Antibody recognition of a DUF2190 domain-containing protein

The target was a DUF2190 domain-containing protein from Hyphomicrobiales, and the sequence used may represent one domain of it. The site lay mostly on β-strands, with a few loop residues, and brought the N-terminal segment together with middle and C-terminal stretches of the chain. The binder was an antibody Fv of 226 residues.

Target sequence: MDRLLIKTATAGGSIAHRRFVKFSADGTIVQASAATDLIVGVSDCPNGAVTGERADYILLGIAEIDIGGTVARGAFVTSDANGKAVAAAPASGANAVTAGQMRVSAVGGDIAEIFVHTGMMQGA

Starting design: VH: EVQLVESGGGLVQPGGSLRLSCAASGFTFSIYFMSWVRQAPGKGPEWVANIDPDGDYKHYVDSVKGRFTISRDNAKNSLYLQMNSLRAEDTAVYYCARLLLFGLRFDYWGQGTLVTVSS VL: DIQMTQSPSSLSASVGDRVTVTCRASEFIYKNLNWYQQKPGKAPKVLIYAASRLQSGVPSRFSGSGSGTDFTLTISSLQPEDFATYYCQQYDDLPWTFGQGTKLEIK

In silico complex, binder last:
């Protein structure tokens, strides 16, 4: 599966390549910085983006993501403080945002494929 | 309440054309992915096409590429399927369905409209 | 294309029974699988998504499990309204495909 949906928005701050992004205003995205952020996709900005620049993001399909900590193949993931993928692990009955699922197992510092399909998940 | 109402089905000869419509209500149509899913008599469902909220990205099952066009009019809360060069194997009930991005699931379906392609 | 094969094709059961239906994918699909229920003359209704997550409004007697290629839908105590055809659907790759169905009939 390829990148099925790519959109462009205005960068509202510095966005590194291969990071989770969220809306900060209508038509404006910023790098995500917490597991509670409403992730809308993964940046596809090979040289990064700064405030006012156009920034592409993948919101459905296969993207590469920087990994923030150990994740298992097939695990649902969310953002760490740097917009990198970490396992989504909401407490029982709590809701967490997820960006989608890992295609491979990876460790912090890796670049790995994610299947992006964003939503909310409840902990078991 | 979410409602999806398909229309435009009917009997058509092979090689003919038909345009299906789907009227949406009870939700903010303009922010949802929408799809057409068809079901031939006695068979399982078959995904046909999907369209993103803005109409920028469209995907089709291979058997209909070049013949069918999905479109939407967000001002009218309407989804469309233009079907050209119809074949007997296109005979099915056609459902308008709302696609939820998380889990890529069809959470609401219309009651369907029957398309019969026969000579 | 990823083919989805369901078994059994049909099944007879009594109210109160525990019922299990299976779905096998022709390729590794992780947990990218949904289950639908369809009653005669009606559109399908999603029950389970992402292999094991219960759709809002669906009774807790429905559950899903599995990953990779082998998946199971379980009804823990069959009710009269559960007699229907059940379909699995994969979303790992386009085209998204459904199984051929399992028809659950009253015994």
């Amino acid at each position: 599966m390829d990148r099925l949906l790519i959109k462009t928005a205005t960068a509202g701050g510095s966005i590194a390549h291969r990071r989770f992004v969220k809306f900060s205003a209508d038509g404006t995205i910023v790098q995500a910085s917490a597991a509670t952020d409403l992730i809308v996709g993964v940046s596809d900005c090979p040289n990064g983006a700064v405030t006012g620049e156009r920034a592409d993001y993948i919101l459905l399909g296969i993207a590469e993501i920087d990994i923030g900590g150990t994740v298992a193949r097939g695990a649902f993931v969310t953002s760490d403080a740097n917009g990198k993928a970490v396992a989504a692990a909401p407490a029982s009955g709590a809701n967490a945002v997820t960006a989608g699922q890992m295609r491979v197992s990876a460790v912090g510092g890796d670049i790995a494929e994610i299947f992006v399909h964003t939503g909310m998940m409840q902990g078991a | 309440e979410v409602q999806l109402v398909e229309s435009g089905g009917g009997l058509v000869q092979p090689g003919g054309s038909l345009r299906l419509s789907c009227a949406a209500s009870g939700f903010t149509f303009s922010i949802y992915f929408m799809s057409w899913v068809r079901q031939a008599p006695g068979k399982g469902p078959e995904w046909v096409a999907n369209i993103d909220p803005d109409g920028d990205y469209k995907h089709y099952v291979d058997s209909v590429k070049g013949r069918f066009t999905i479109s939407r009019d967000n001002a009218k809360n309407s989804l469309y399927l233009q079907m050209n060069s119809l074949r007997a194997e296109d005979t099915a009930v056609y459902y308008c369905a709302r696609l939820l991005l998380f889990g890529l699931r069809f959470d609401y379906w219309g009651q369907g409209t029957l398309v019969t392609v026969s000579s | 294309d990823i083919q989805m094969t369901q078994s059994p094709s049909s099944l007879s059961a009594s109210v109160g029974d525990r019922v299990t239906v299976t779905c096998r994918a022709s390729e590794f699909i992780y947990k990218n699988l949904n289950w639908y229920q369809q009653k005669p003359g009606k559109a399908p209704k999603v029950l389970i998504y992402a292999a094991s997550r219960l759709q809002s409004g669906v009774p807790s007697r429905f559950s899903g499990s599995g990953s990779g290629t082998d998946f199971t839908l379980t009804i823990s105590s069959l009710q009269p309204e559960d007699f229907a055809t059940y379909y699995c659907q994969q979303y790992d790759d386009l085209p998204w495909t459904f199984g051929q169905g399992t028809k659950l009939e009253i015994k």

All structures and binding effects described here were computed, not measured. Binder residues carry the prefix H: for the heavy chain or L: for the light chain and are numbered sequentially along each, rather than by an antibody scheme; target residues have no prefix. Each variant was made from, and compared with, the baseline, meaning the best design up to that point.

1. With H:Tyr57→Arg, the modelled complex seemed much more loosely bound than the starting baseline. In CDR-H2, the tyrosine had rested against Leu5 and Ile6 and hydrogen-bonded to the Ile6 backbone. The variant could not be placed reliably, so the arginine's contacts were unknown. A flexible, charged side chain was probably a poor substitute for a ring on this nonpolar stretch of strand.

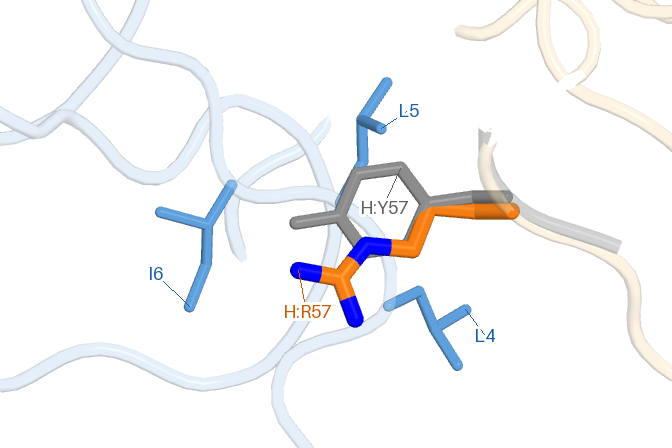
H:Tyr57→Arg beside Leu4, Leu5 and Ile6, with the old side chain in gray, the new one in orange and target residues in blue. The close-ups each come from a single predicted structure, whose polar contacts are dashed; only those that persist from model to model count as bonds in the text.

2. In comparison to the baseline, the binder carrying H:Phe33→Trp showed a large loss of predicted affinity. The CDR-H1 phenylalanine had lain against Leu5 and Leu60, and no dependable arrangement emerged with tryptophan. Since both side chains are aromatic and largely nonpolar, the bulk of the indole was the likelier difficulty.

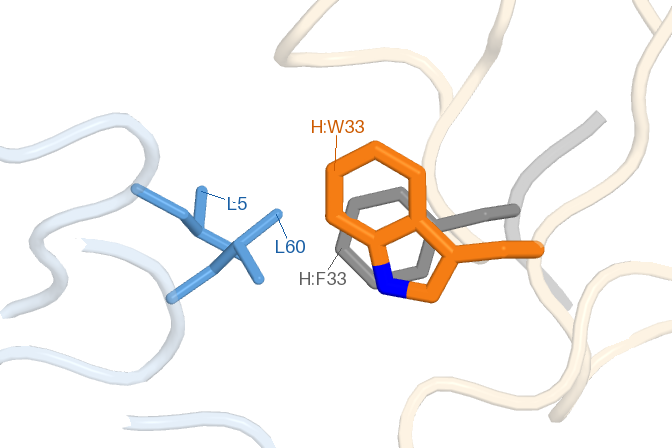
H:Phe33→Trp with target residues Leu5 and Leu60.

3. L:Tyr30→Arg on the binder sent predicted binding far below the baseline. This CDR-L1 tyrosine had packed against Arg73 and Arg103, with a hydrogen bond to the backbone of the latter. The variant's binding mode was uncertain, but placing another positive charge beside these arginines plausibly traded useful packing for repulsion.

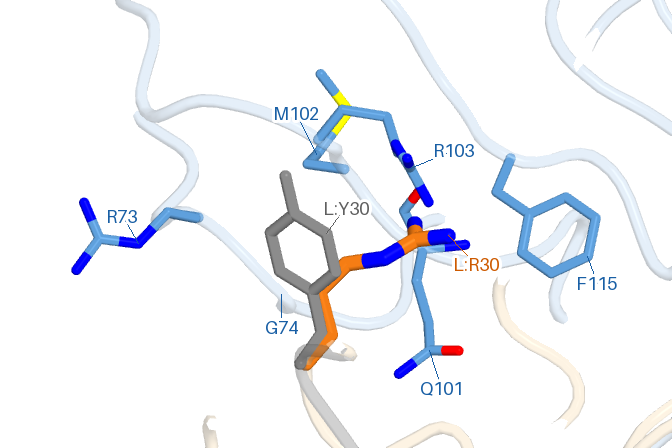
L:Tyr30→Arg, superimposed on the baseline pose, near Arg73, Gln101, Arg103 and Phe115.

4. The H:Phe102→Leu variant, modelled in complex with the target, was seemingly a stronger binder. Like the phenylalanine, this CDR-H3 leucine touched Phe76, Thr98, Gly119, Met120 and Met121, and its backbone hydrogen-bonded to that of Thr118. The unchanged contacts did not explain the gain, although the smaller side chain may have fitted more easily. This variant became the baseline.

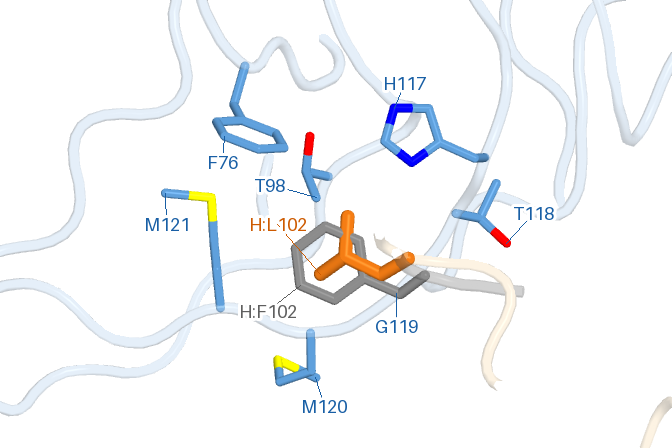
H:Phe102→Leu among Phe76, Thr98 and the target segment from His117 to Met121.

5. With H:Tyr57→Ala and L:Leu94→Arg together, the complex was predicted to be far more loosely bound. In the baseline, the tyrosine had contacted Leu5 and the CDR-L3 leucine had contacted Leu4; the variant gave no trustworthy pose. Removing a ring and introducing a charge could each have spoiled nonpolar packing along the N-terminal strand, but their effects could not be separated.

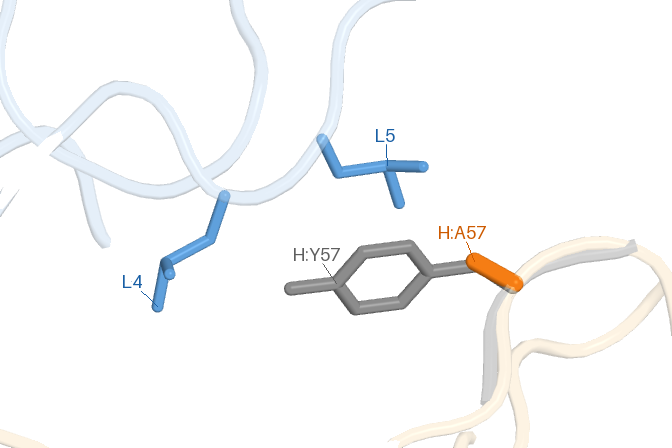
H:Tyr57→Ala, overlaid on the baseline pose, beside Leu4 and Leu5.

6. Relative to the baseline, the binder carrying H:Phe33→Leu and L:Arg53→Tyr showed a gain in computed affinity. H:Leu33 preserved the contact with Leu5, which H:Asp52 now also touched. In CDR-L2, L:Tyr53 lay against Phe76 and Met121 as the arginine had, but lacked its hydrogen bond to the Gln122 backbone. A ring may have suited those nonpolar neighbours, and leucine may have eased the fit around Leu5, though neither replacement could be credited alone. Both were carried forward, joining H:Leu102.

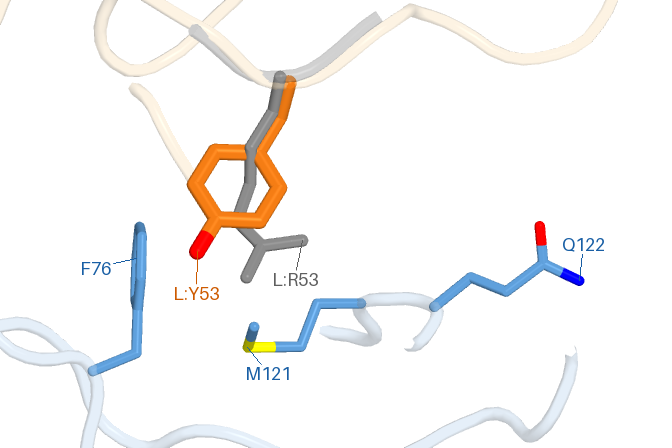
L:Arg53→Tyr with Phe76, Met121 and Gln122 of the target.

7. The reversion H:Leu102→Phe brought predicted binding down against the baseline. The ring kept the leucine's contacts and also packed against His117, Thr118 and Met121. Elsewhere, L:Tyr30 gained a hydrogen bond to the Arg103 backbone, while L:Ala50 lost touch with Phe76 and L:Tyr91 lost a hydrogen bond to Gln101. The larger residue may have gained local contact at the expense of the light chain's fit. Leucine, now preferred in two backgrounds, stayed.

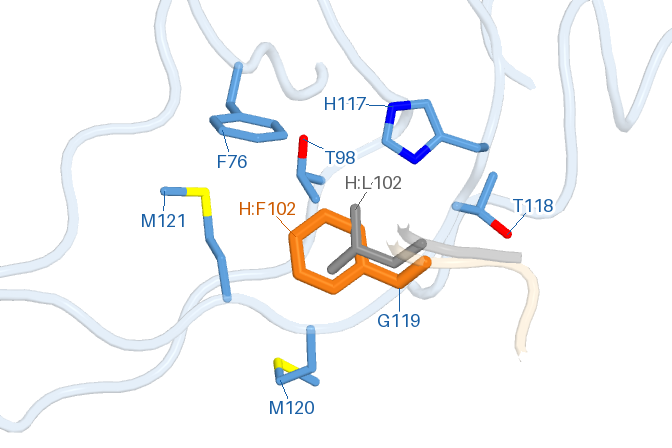
H:Leu102→Phe with Phe76, Thr98 and target residues His117 through Met121.

8. Modelled with the target, the H:Asp56→Asn variant appeared to be a weaker binder. The CDR-H2 aspartate had formed a salt bridge with Lys7, whereas asparagine only grazed that lysine. Because the replacement nearly preserved size and shape, the result suggested that the charge mattered, even with H:Asp52 and H:Asp54 available to the same partner.

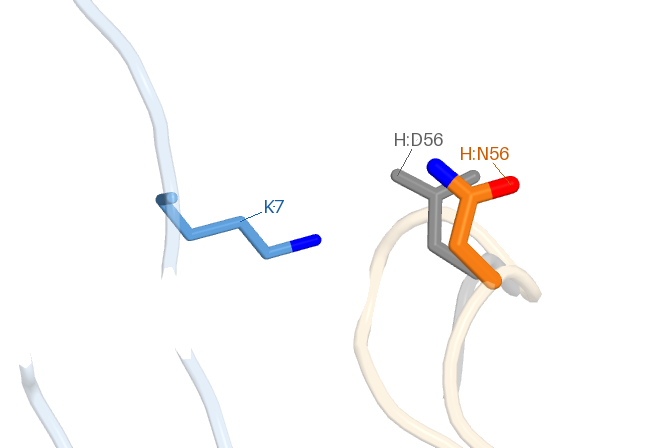
H:Asp56→Asn next to the target's Lys7.

9. With L:Asp93→Val, the computed complex seemed more loosely bound. The CDR-L3 aspartate had leaned against Met1, which valine scarcely reached. Greater hydrophobicity thus brought no better packing on the methionine, perhaps because the β-branched side chain was the wrong shape for this loop position.

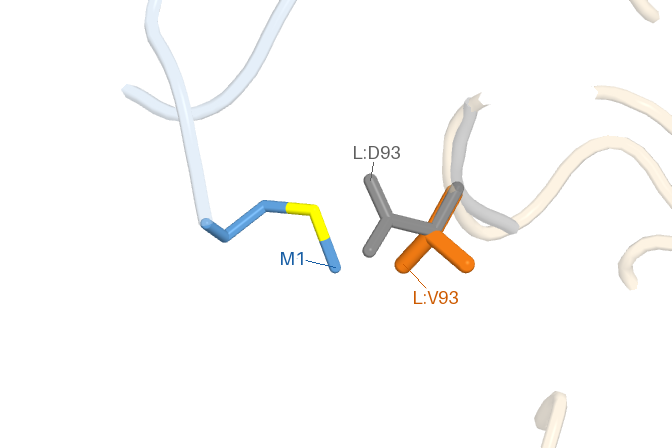
L:Asp93→Val next to the target's Met1.

10. Compared with the baseline, the binder carrying L:Asp92→Gln suffered a large loss of predicted affinity. This CDR-L3 aspartate had been paired with Arg103 in a salt bridge, and the variant could not be positioned with confidence. Glutamine can form hydrogen bonds but is longer and uncharged, so loss of the ion pair was a reasonable explanation.

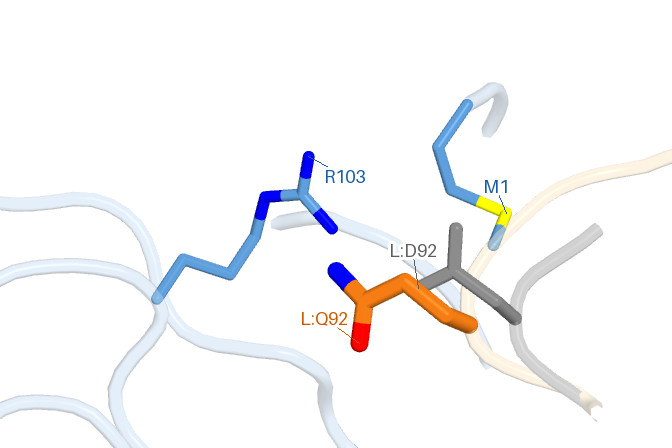
L:Asp92→Gln with target residues Met1 and Arg103.

11. H:Leu101→Trp and H:Leu104→Phe together lowered predicted binding sharply from the baseline. Both CDR-H3 leucines had pressed against Leu60, and H:Leu104 also against Phe115. No reliable structure showed where the new rings would lie. They may have overfilled a region that already accommodated leucine, although either replacement could have accounted for most of the loss.

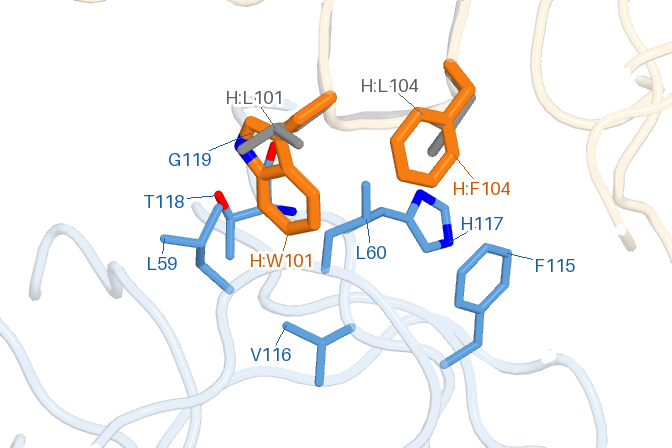
H:Leu101→Trp and H:Leu104→Phe, superimposed on the baseline pose, near Leu59, Leu60 and Phe115 through Gly119.

12. The L:Tyr91→Phe variant was seemingly a stronger binder in the modelled complex. The CDR-L3 ring remained against Phe115 and His117, while removal of its hydroxyl ended the hydrogen bond to Gln101. That glutamine bonded to L:Asn32 instead. The exchange may have kept the target's amide satisfied while sparing the cost of burying a hydroxyl. L:Phe91 entered the baseline.

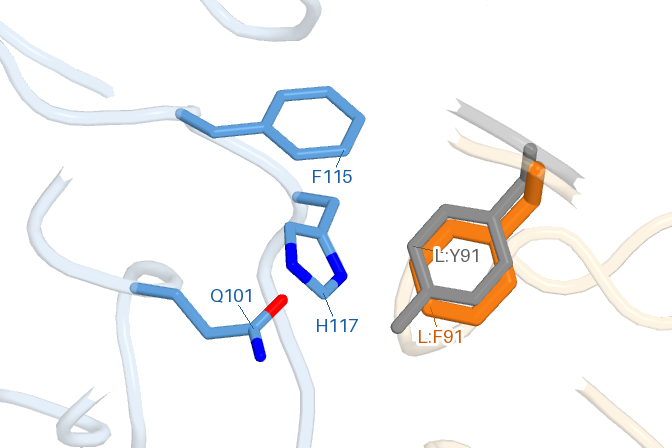
L:Tyr91→Phe among Gln101, Phe115 and His117.

13. With L:Asn32→Asp, the complex was predicted to be much more loosely bound. The CDR-L1 residue gave up its hydrogen bond to Gln101 for a salt bridge with Arg103 and contact with Phe115. A carboxylate is costly to strip of water, especially beside a nonpolar ring, and Arg103 already had a partner in L:Asp92. The new ion pair probably failed to repay that cost and the lost hydrogen bond.

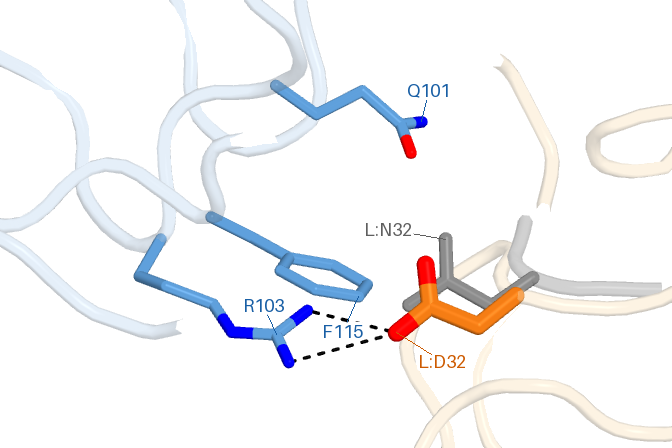
L:Asn32→Asp with Gln101, Arg103 and Phe115.

14. Against the baseline, the binder carrying L:Tyr53→Thr showed a steep loss of computed affinity. Tyrosine had covered Phe76 and Met121, but threonine made no lasting contact with the target. Both arginine and tyrosine had reached this patch from CDR-L2, which suggested that threonine was too short.

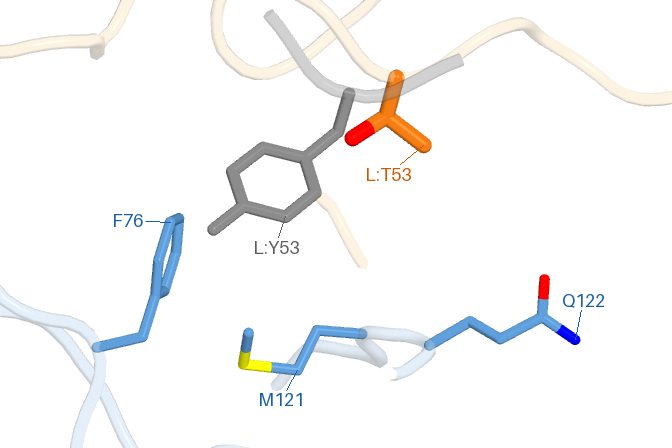
L:Tyr53→Thr near Phe76, Met121 and Gln122.

The best design overall was variant 12, which carried H:Phe33→Leu, H:Phe102→Leu, L:Arg53→Tyr and L:Tyr91→Phe. It was predicted to bind far better than the starting design, and its interface was modelled with confidence.

Final design: VH: EVQLVESGGGLVQPGGSLRLSCAASGFTFSIYLMSWVRQAPGKGPEWVANIDPDGDYKHYVDSVKGRFTISRDNAKNSLYLQMNSLRAEDTAVYYCARLLLLGLRFDYWGQGTLVTVSS VL: DIQMTQSPSSLSASVGDRVTVTCRASEFIYKNLNWYQQKPGKAPKVLIYAASYLQSGVPSRFSGSGSGTDFTLTISSLQPEDFATYYCQQFDDLPWTFGQGTKLEIK

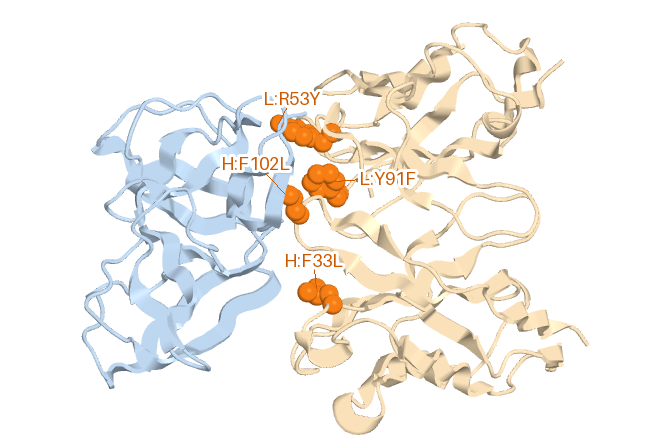
The whole final complex, with the target in pale blue, the binder in pale orange and the side chains that differ from the start as orange spheres.

The predictions favored a binder that met this target's nonpolar strands with side chains of moderate size. In CDR-H3, that meant H:Leu101 and H:Leu104 against Leu60, and H:Leu102 among Phe76, Thr98 and Gly119 to Met121, with backbone hydrogen bonds from the loop to His117 and Thr118. Along the N-terminal strand, it meant H:Tyr57, L:Leu94 and H:Leu33, although the evidence for these two leucines came from paired replacements. Rings were favored on the light chain: L:Tyr30 against Arg73 and Arg103, L:Tyr53 reaching Phe76 and Met121, and L:Phe91 against Phe115 and His117.

Among polar contacts, the predictions favored the CDR-H2 aspartates around Lys7, L:Asp92 opposite Arg103, L:Asp93 beside Met1 and a neutral L:Asn32 for Gln101. They argued against arginine at H:57 or L:30, added bulk at H:33 or among the CDR-H3 leucines, a short side chain at L:53, neutralizing H:Asp56 or L:Asp92, and adding an acid at L:32, even one that formed a salt bridge.